The target is a protein of the adenylyltransferase/cytidyltransferase family from Myroides, possibly a single domain of it. Its binding site is formed by two helical stretches, a short strand and neighbouring loops, and the binder is a 63-residue miniprotein with two helices.

Target sequence: MKTGITFIAFDHLHAGYISMLEEAKSQCDYLIVGLQTNPNNKKDYKVLTPKSLVERYIQLNACKYVDEIVPYITDQDLEDIMCSFNIDVRIIGEEYKGKNFTAKSYCLKKGIEIYYNKR

Starting binder: MSEERKERVVRYWQRALRLFAPLMDEFIELSRRMSPREVAYAERQLRRLLRQLERNLEAVRRQ

Co-folded model of the target and the binder:
Amino acid sequence: MKTGITFIAFDHLHAGYISMLEEAKSQCDYLIVGLQTNPNNKKDYKVLTPKSLVERYIQLNACKYVDEIVPYITDQDLEDIMCSFNIDVRIIGEEYKGKNFTAKSYCLKKGIEIYYNKR
Amino acid sequence: MSEERKERVVRYWQRALRLFAPLMDEFIELSRRMSPREVAYAERQLRRLLRQLERNLEAVRRQ
């Protein structure tokens, strides 16, 4: 089983996000999606639950491409999630090609494939 | 994984589980505007989340 992971923050799950999730699912058999619970404060995990989180979770969980959802706030949370699973592919937007991003070095060290989502 | 890294990761999953209390508070408020069918659906999804978070914490503790 090939496990993929991607991390997102959104207000509404519009067609653009669904298209990106479809492409992500095409790269794996099991897609884990990290859902940012507080998009206004990525580094302060003490702000745990904005009111929109239930609605965003329900929307994302209804997407047929999503197999598991995990919440995160900070870059450290993202790195801790990466360590918690046997990840085969990290999916990230193509705007990060040639750039650094959270847990890139972890992916390279562990031999995790990095797939750059296209549009 | 080092014991220090494992303890940090376990604390992350414990925080994720504690998120469930304020999630349920939000769900209760939202449910006032939902049909019984919508409530049942949302509850099933939130229970799935809780079970997944619990399984992930247990899996990390066994590493």

On the target, one helix presents Leu53, Val54, Tyr57 and Asn61, and the strand runs from Glu68 to Pro71. The other helix carries acidic Asp77, Glu79 and Asp80 alongside Ile81, Cys83 and Ser84, followed by Phe85 in a loop. All structures and binding outcomes here are predictions from modelled interfaces, not measurements. Substitutions are made in the binder, and each design is compared with the current lead, initially the starting sequence.

The first design, p.Trp13Tyr/p.Arg15Leu, is expected to be a much weaker binder. In the starting complex, binder Trp13 lies against target Val70, Ser84 and Phe85 and hydrogen-bonds to Ser84, while binder Arg15 forms a salt bridge with target Asp77. Tyrosine offers a smaller ring, and leucine has no charge. The variant cannot be placed reliably on the target, and the effects of the two substitutions cannot be separated.

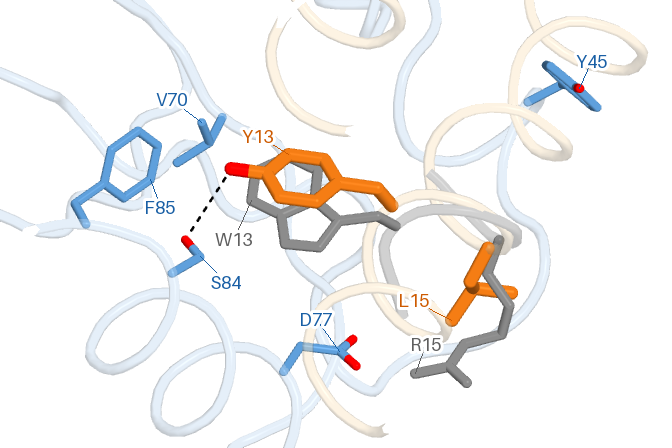
The p.Trp13Tyr/p.Arg15Leu substitutions near target Tyr45, Val70, Asp77, Ser84 and Phe85, with old side chains in gray, new ones in orange and target residues in blue. Dashes in these pictures mark polar contacts in a single prediction; the text follows the consensus of the predictions, so the two can differ.

With p.Val39Ala, predicted binding is improved. Neither valine nor alanine at this position in the second helix makes a lasting contact with the target. Elsewhere, binder Gln52 gains a hydrogen bond to target Glu68, and binder Leu46 loses contact with target Tyr57. Alanine favors helices more than valine does, which may help, but the contacts give no clear explanation. This design becomes the current lead.

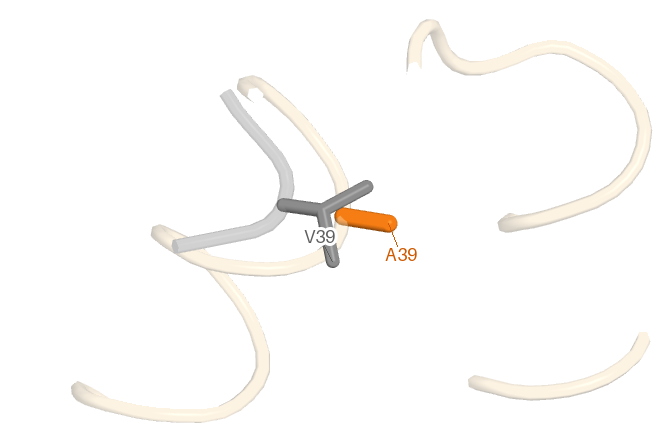
The p.Val39Ala substitution, with no target residue near enough to be drawn.

The p.Arg8Gln design is a better predicted binder. Binder Arg8 rests against target Gln76 and pairs with Asp80, whereas the shorter, neutral glutamine only grazes them. Binder Arg5 now forms a salt bridge with target Asp80, so the acid keeps a partner, and the arginine at position 5 may be better placed for that role. Gln8 is carried forward with Ala39.

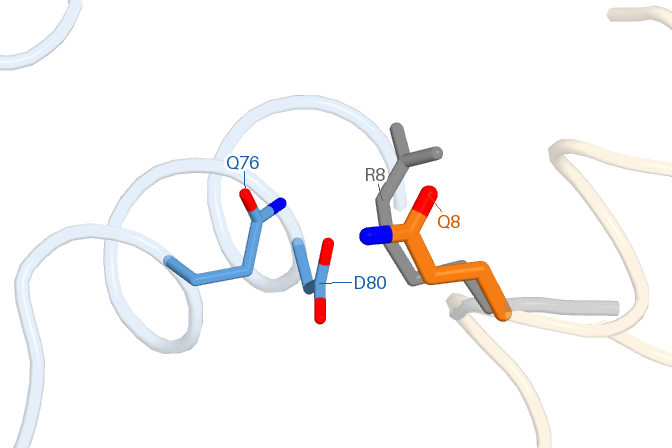
The p.Arg8Gln substitution beside target Gln76 and Asp80.

The modelled interface deteriorates sharply with p.Gln8Phe/p.Leu49Arg. Binder Phe8 only brushes target Asp80, leaving its ring little to cover. Binder Arg49 keeps leucine's contact with target Tyr57, reaches Ile69 and hydrogen-bonds to Asn61, but binder Glu26 and Gln45 lose hydrogen bonds to target Val54 and Tyr57, respectively. A charge in place of leucine may disturb this region, although either substitution could be responsible.

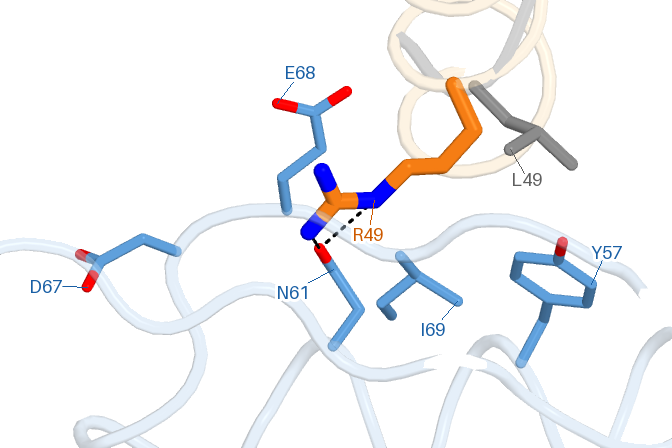
The p.Leu49Arg substitution with target Tyr57, Asn61, Asp67, Glu68 and Ile69.

Predicted binding is greatly reduced by p.Tyr12Leu. Binder Tyr12 sits against target Asp77, Asp80 and Ile81 and hydrogen-bonds to the backbone of Pro71. Leucine touches the same three side chains but has no hydroxyl to make that bond. Binder Val9, Leu19 and Val60 also lose contacts, suggesting that the tyrosine helps seat the binder as a whole.

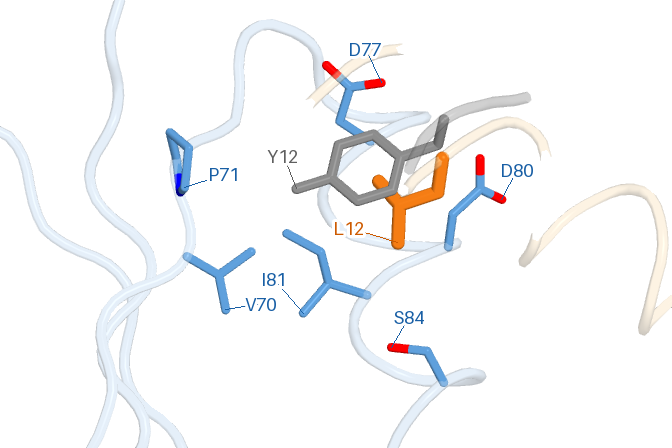
The p.Tyr12Leu substitution among target Val70, Pro71, Asp77, Asp80, Ile81 and Ser84.

The neighbouring substitution, p.Trp13Phe, yields a far poorer predicted binder. Phenylalanine still meets target Ser84 and Phe85, but it does not reach Val70 and lacks the ring NH with which tryptophan can hydrogen-bond to Ser84. A new salt bridge from binder Arg15 to target Asp80 does not compensate. The size and the donor group of the indole may both matter here.

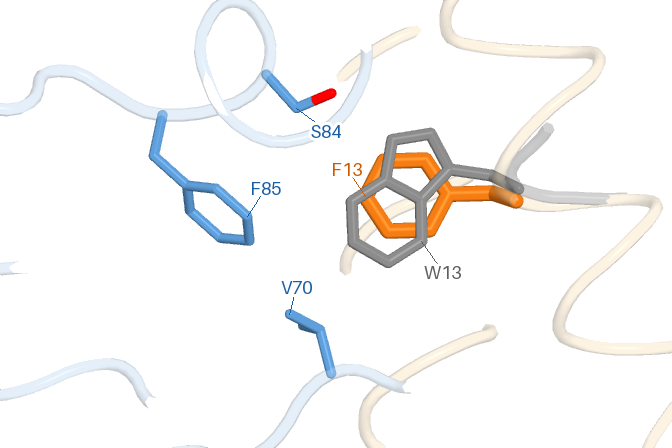
The p.Trp13Phe substitution next to target Val70, Ser84 and Phe85.

With p.Gln45Glu, predicted binding is essentially unchanged. Like glutamine, binder Glu45 hydrogen-bonds to target Asn61 and, through the backbone, to Tyr57. The two side chains are similar in shape and both accept hydrogen bonds, which probably explains the tolerance. Binder Glu26 loses its bond to the target Val54 backbone, and the current lead stays as it is.

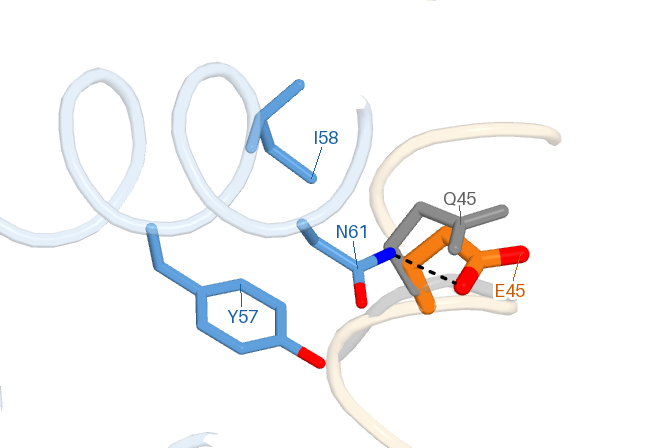
The p.Gln45Glu substitution near target Tyr57, Ile58 and Asn61.

The p.Val9Ala design is expected to be a much weaker binder. Binder Val9 presses against target Asp80, while alanine makes only glancing contact with Asp80, Cys83 and Ser84. The salt bridge from binder Arg5 to target Asp80 disappears, although binder Arg15 gains one, and the bond from binder Glu26 to target Val54 is lost. Valine's bulk seems to help hold the first helix in position.

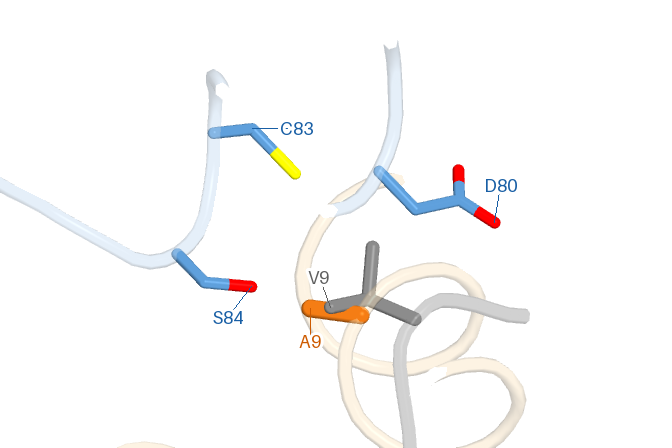
The p.Val9Ala substitution facing target Asp80, Cys83 and Ser84.

The modelled interface improves with p.Leu23Met/p.Gln45Glu. Binder Met23 retains leucine's contacts with target Leu53 and Val54 and also reaches Tyr57, while binder Glu45 preserves the existing hydrogen bonds. Binder Met1 and Ala16 gain contacts with target Cys83 and Pro71, respectively, and binder Leu19 leaves target Leu53. Since p.Gln45Glu alone has no clear effect on the same lead, the gain probably comes from methionine, whose longer, flexible chain suits this hydrophobic patch. Both substitutions enter the current lead.

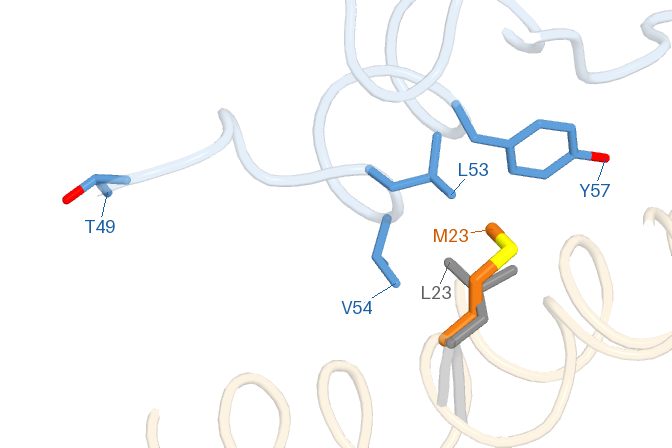
The p.Leu23Met substitution with target Thr49, Leu53, Val54 and Tyr57.

The p.Arg5Lys/p.Tyr41Phe design is a poorer predicted binder. Binder Arg5 both pairs with target Asp80 and hydrogen-bonds to the Glu79 backbone. Lysine keeps the charge but makes neither interaction, lying against target Cys83 instead. Binder Tyr41 skims target Ile58 and Ala62, and phenylalanine skims only Ile58. Binder Met23 also loses contact with target Tyr57. Losing arginine's branched set of donors is a plausible cause, though it is not tested alone.

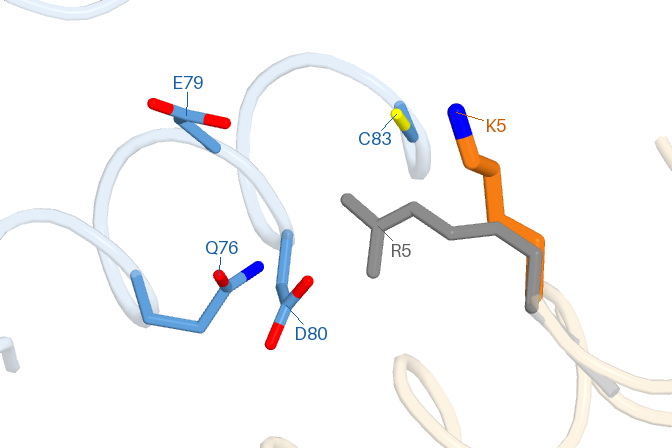
The p.Arg5Lys substitution near target Gln76, Glu79, Asp80 and Cys83.

Predicted binding is reduced with p.Arg15Ala/p.Leu49Arg. Alanine removes the salt bridge from binder position 15 to target Asp77 and makes no stable contact of its own. Binder Arg49 gives up leucine's contact with target Tyr57, instead touching Ile69 and hydrogen-bonding to Asn61 and the Asp67 backbone. Binder Glu26 also detaches from target Ser52. Arginine at position 49 again adds polar contacts in a design that fares worse, but again its own effect is unresolved.

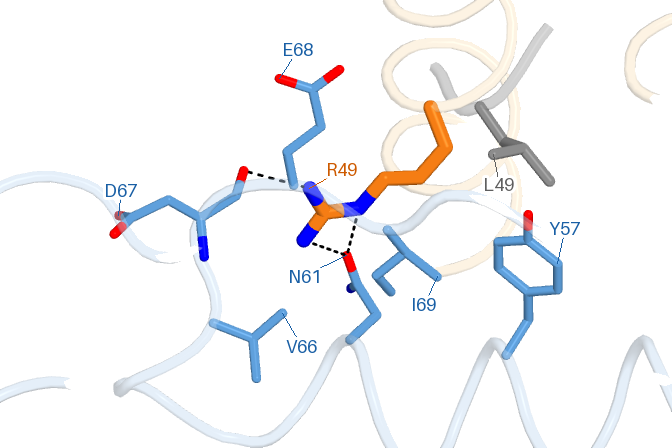
The p.Leu49Arg substitution among target Tyr57, Asn61, Val66, Asp67, Glu68 and Ile69.

The p.Leu19Thr/p.Leu49Ser design is expected to be a far weaker binder. In the current lead, binder Leu19 covers target Pro71 and binder Leu49 lies against target Tyr57. Both replacements are smaller, more polar and less favorable in a helix, and no dependable binding arrangement emerges. Loss of hydrophobic surface is a reasonable explanation, though the share of each position is unknown.

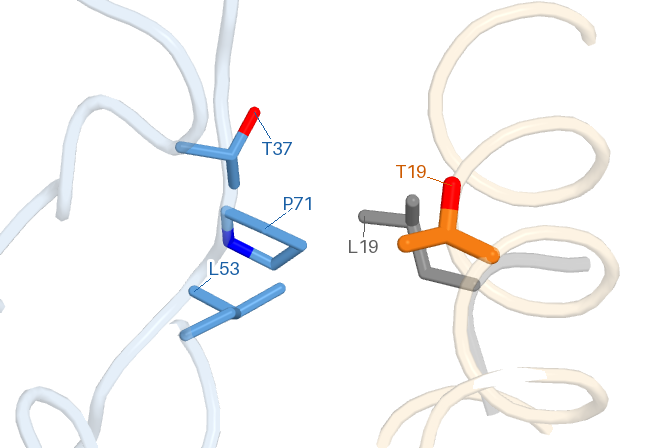
The p.Leu19Thr substitution, overlaid on the current lead's pose, with target Thr37, Leu53 and Pro71.

With p.Ala59Arg, predicted binding is severely reduced. Binder Ala59 has no persistent contact with the target, yet the arginine variant cannot be positioned with confidence. A long, charged side chain might crowd the region around target Ser84 and Phe85 or disturb the binder itself, but the contacts do not explain the result.

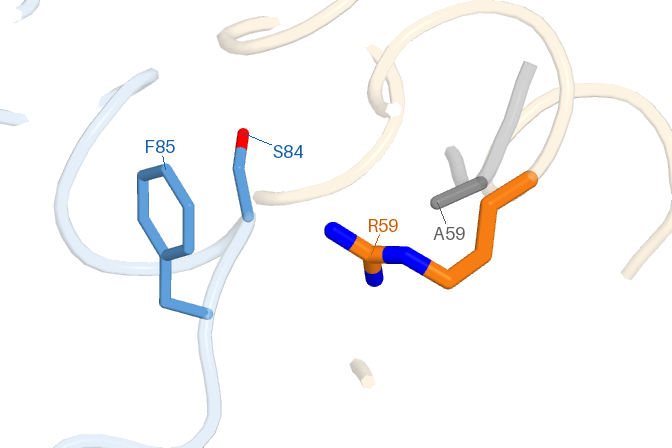
The p.Ala59Arg substitution, overlaid on the current lead's pose, with target Ser84 and Phe85.

When p.Tyr12Leu is made in the lead containing Met23 and Glu45, the modelled interface again deteriorates greatly. Leucine keeps the contacts with target Asp77, Asp80 and Ile81 but forfeits the hydrogen bond to the Pro71 backbone. Binder Arg5 loses its bond to target Glu79, and binder Val9 leaves target Asp80. The repeated outcome suggests that hydrophobic contact alone is insufficient at position 12.

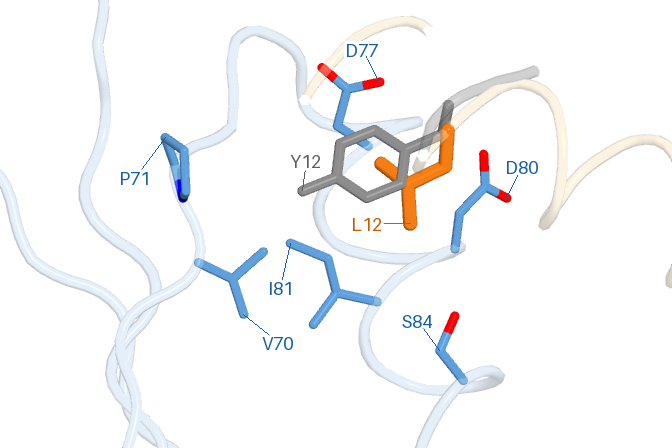
The p.Tyr12Leu substitution with target Val70, Pro71, Asp77, Asp80, Ile81 and Ser84.

In the same background, p.Trp13Phe gives a poorer predicted binder, with a smaller penalty than before. The contact with target Val70 and the hydrogen bond to Ser84 are again lost. Binder Val9 shifts from target Asp80 to Ser84, and binder Met23 no longer reaches target Tyr57, so the smaller ring may let the helix settle differently.

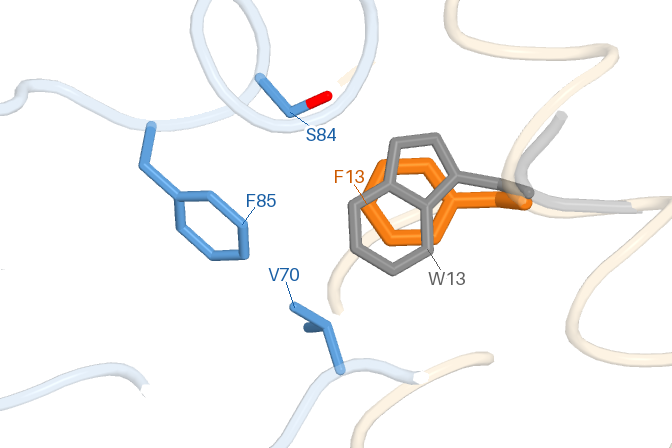
The p.Trp13Phe substitution beside target Val70, Ser84 and Phe85.

Predicted binding is much reduced with p.Tyr12Asn/p.Leu30Ile. Binder Asn12 touches target Asp77 and Asp80 but loses both the Ile81 contact and the bond to Pro71. Although polar, it is presumably too short to stand in for tyrosine. Binder Ile30 keeps leucine's contact with target Val54 but not that with Glu55. The outcome agrees with the other replacements of Tyr12, though isoleucine may contribute.

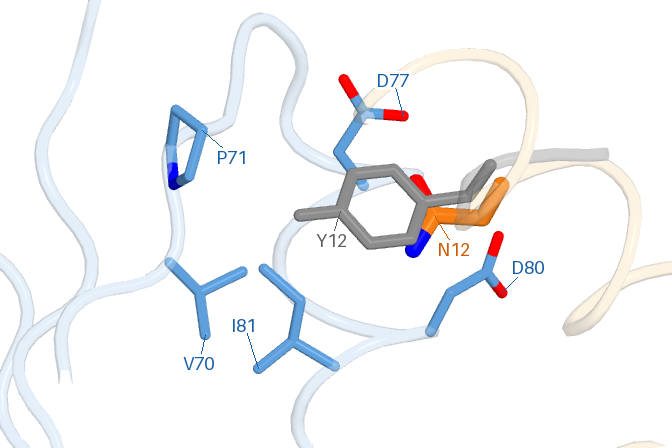
The p.Tyr12Asn substitution near target Val70, Pro71, Asp77, Asp80 and Ile81.

The best design overall is p.Arg8Gln/p.Leu23Met/p.Val39Ala/p.Gln45Glu. It is expected to be a much stronger binder than the starting sequence, and its interface is modelled with confidence.

Final binder: MSEERKEQVVRYWQRALRLFAPMMDEFIELSRRMSPREAAYAERELRRLLRQLERNLEAVRRQ

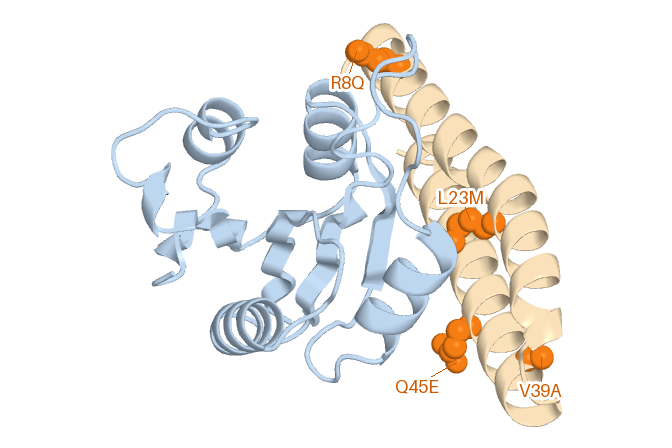
The final complex, with the target in pale blue, the binder in pale orange and side chains that differ from the start as orange spheres.

For this target, the predictions favor a binder anchored by two aromatic residues that also donate hydrogen bonds: Tyr12, which reaches the target Pro71 backbone, and Trp13, which spans target Val70, Ser84 and Phe85. Beside them, binder position 9 prefers the bulk of valine to alanine. The target's acidic helix appears well served by binder Arg5 at Asp80 and Arg15 at Asp77, although neither is replaced alone, while glutamine is preferred to arginine at binder position 8.

Across target Leu53, Val54 and Tyr57, the predictions favor a long, flexible hydrophobic residue such as methionine at binder position 23 and, less certainly, leucines at positions 19 and 49 against target Pro71 and Tyr57. Binder position 45 accepts either glutamine or glutamate opposite target Asn61, and alanine is favored at positions 39 and 59 for reasons the contacts leave open. The changes to avoid are smaller side chains at binder positions 9, 12 and 13, arginine at 59 and, on weaker evidence, polar replacements for those two leucines or removal of the arginines at 5 and 15.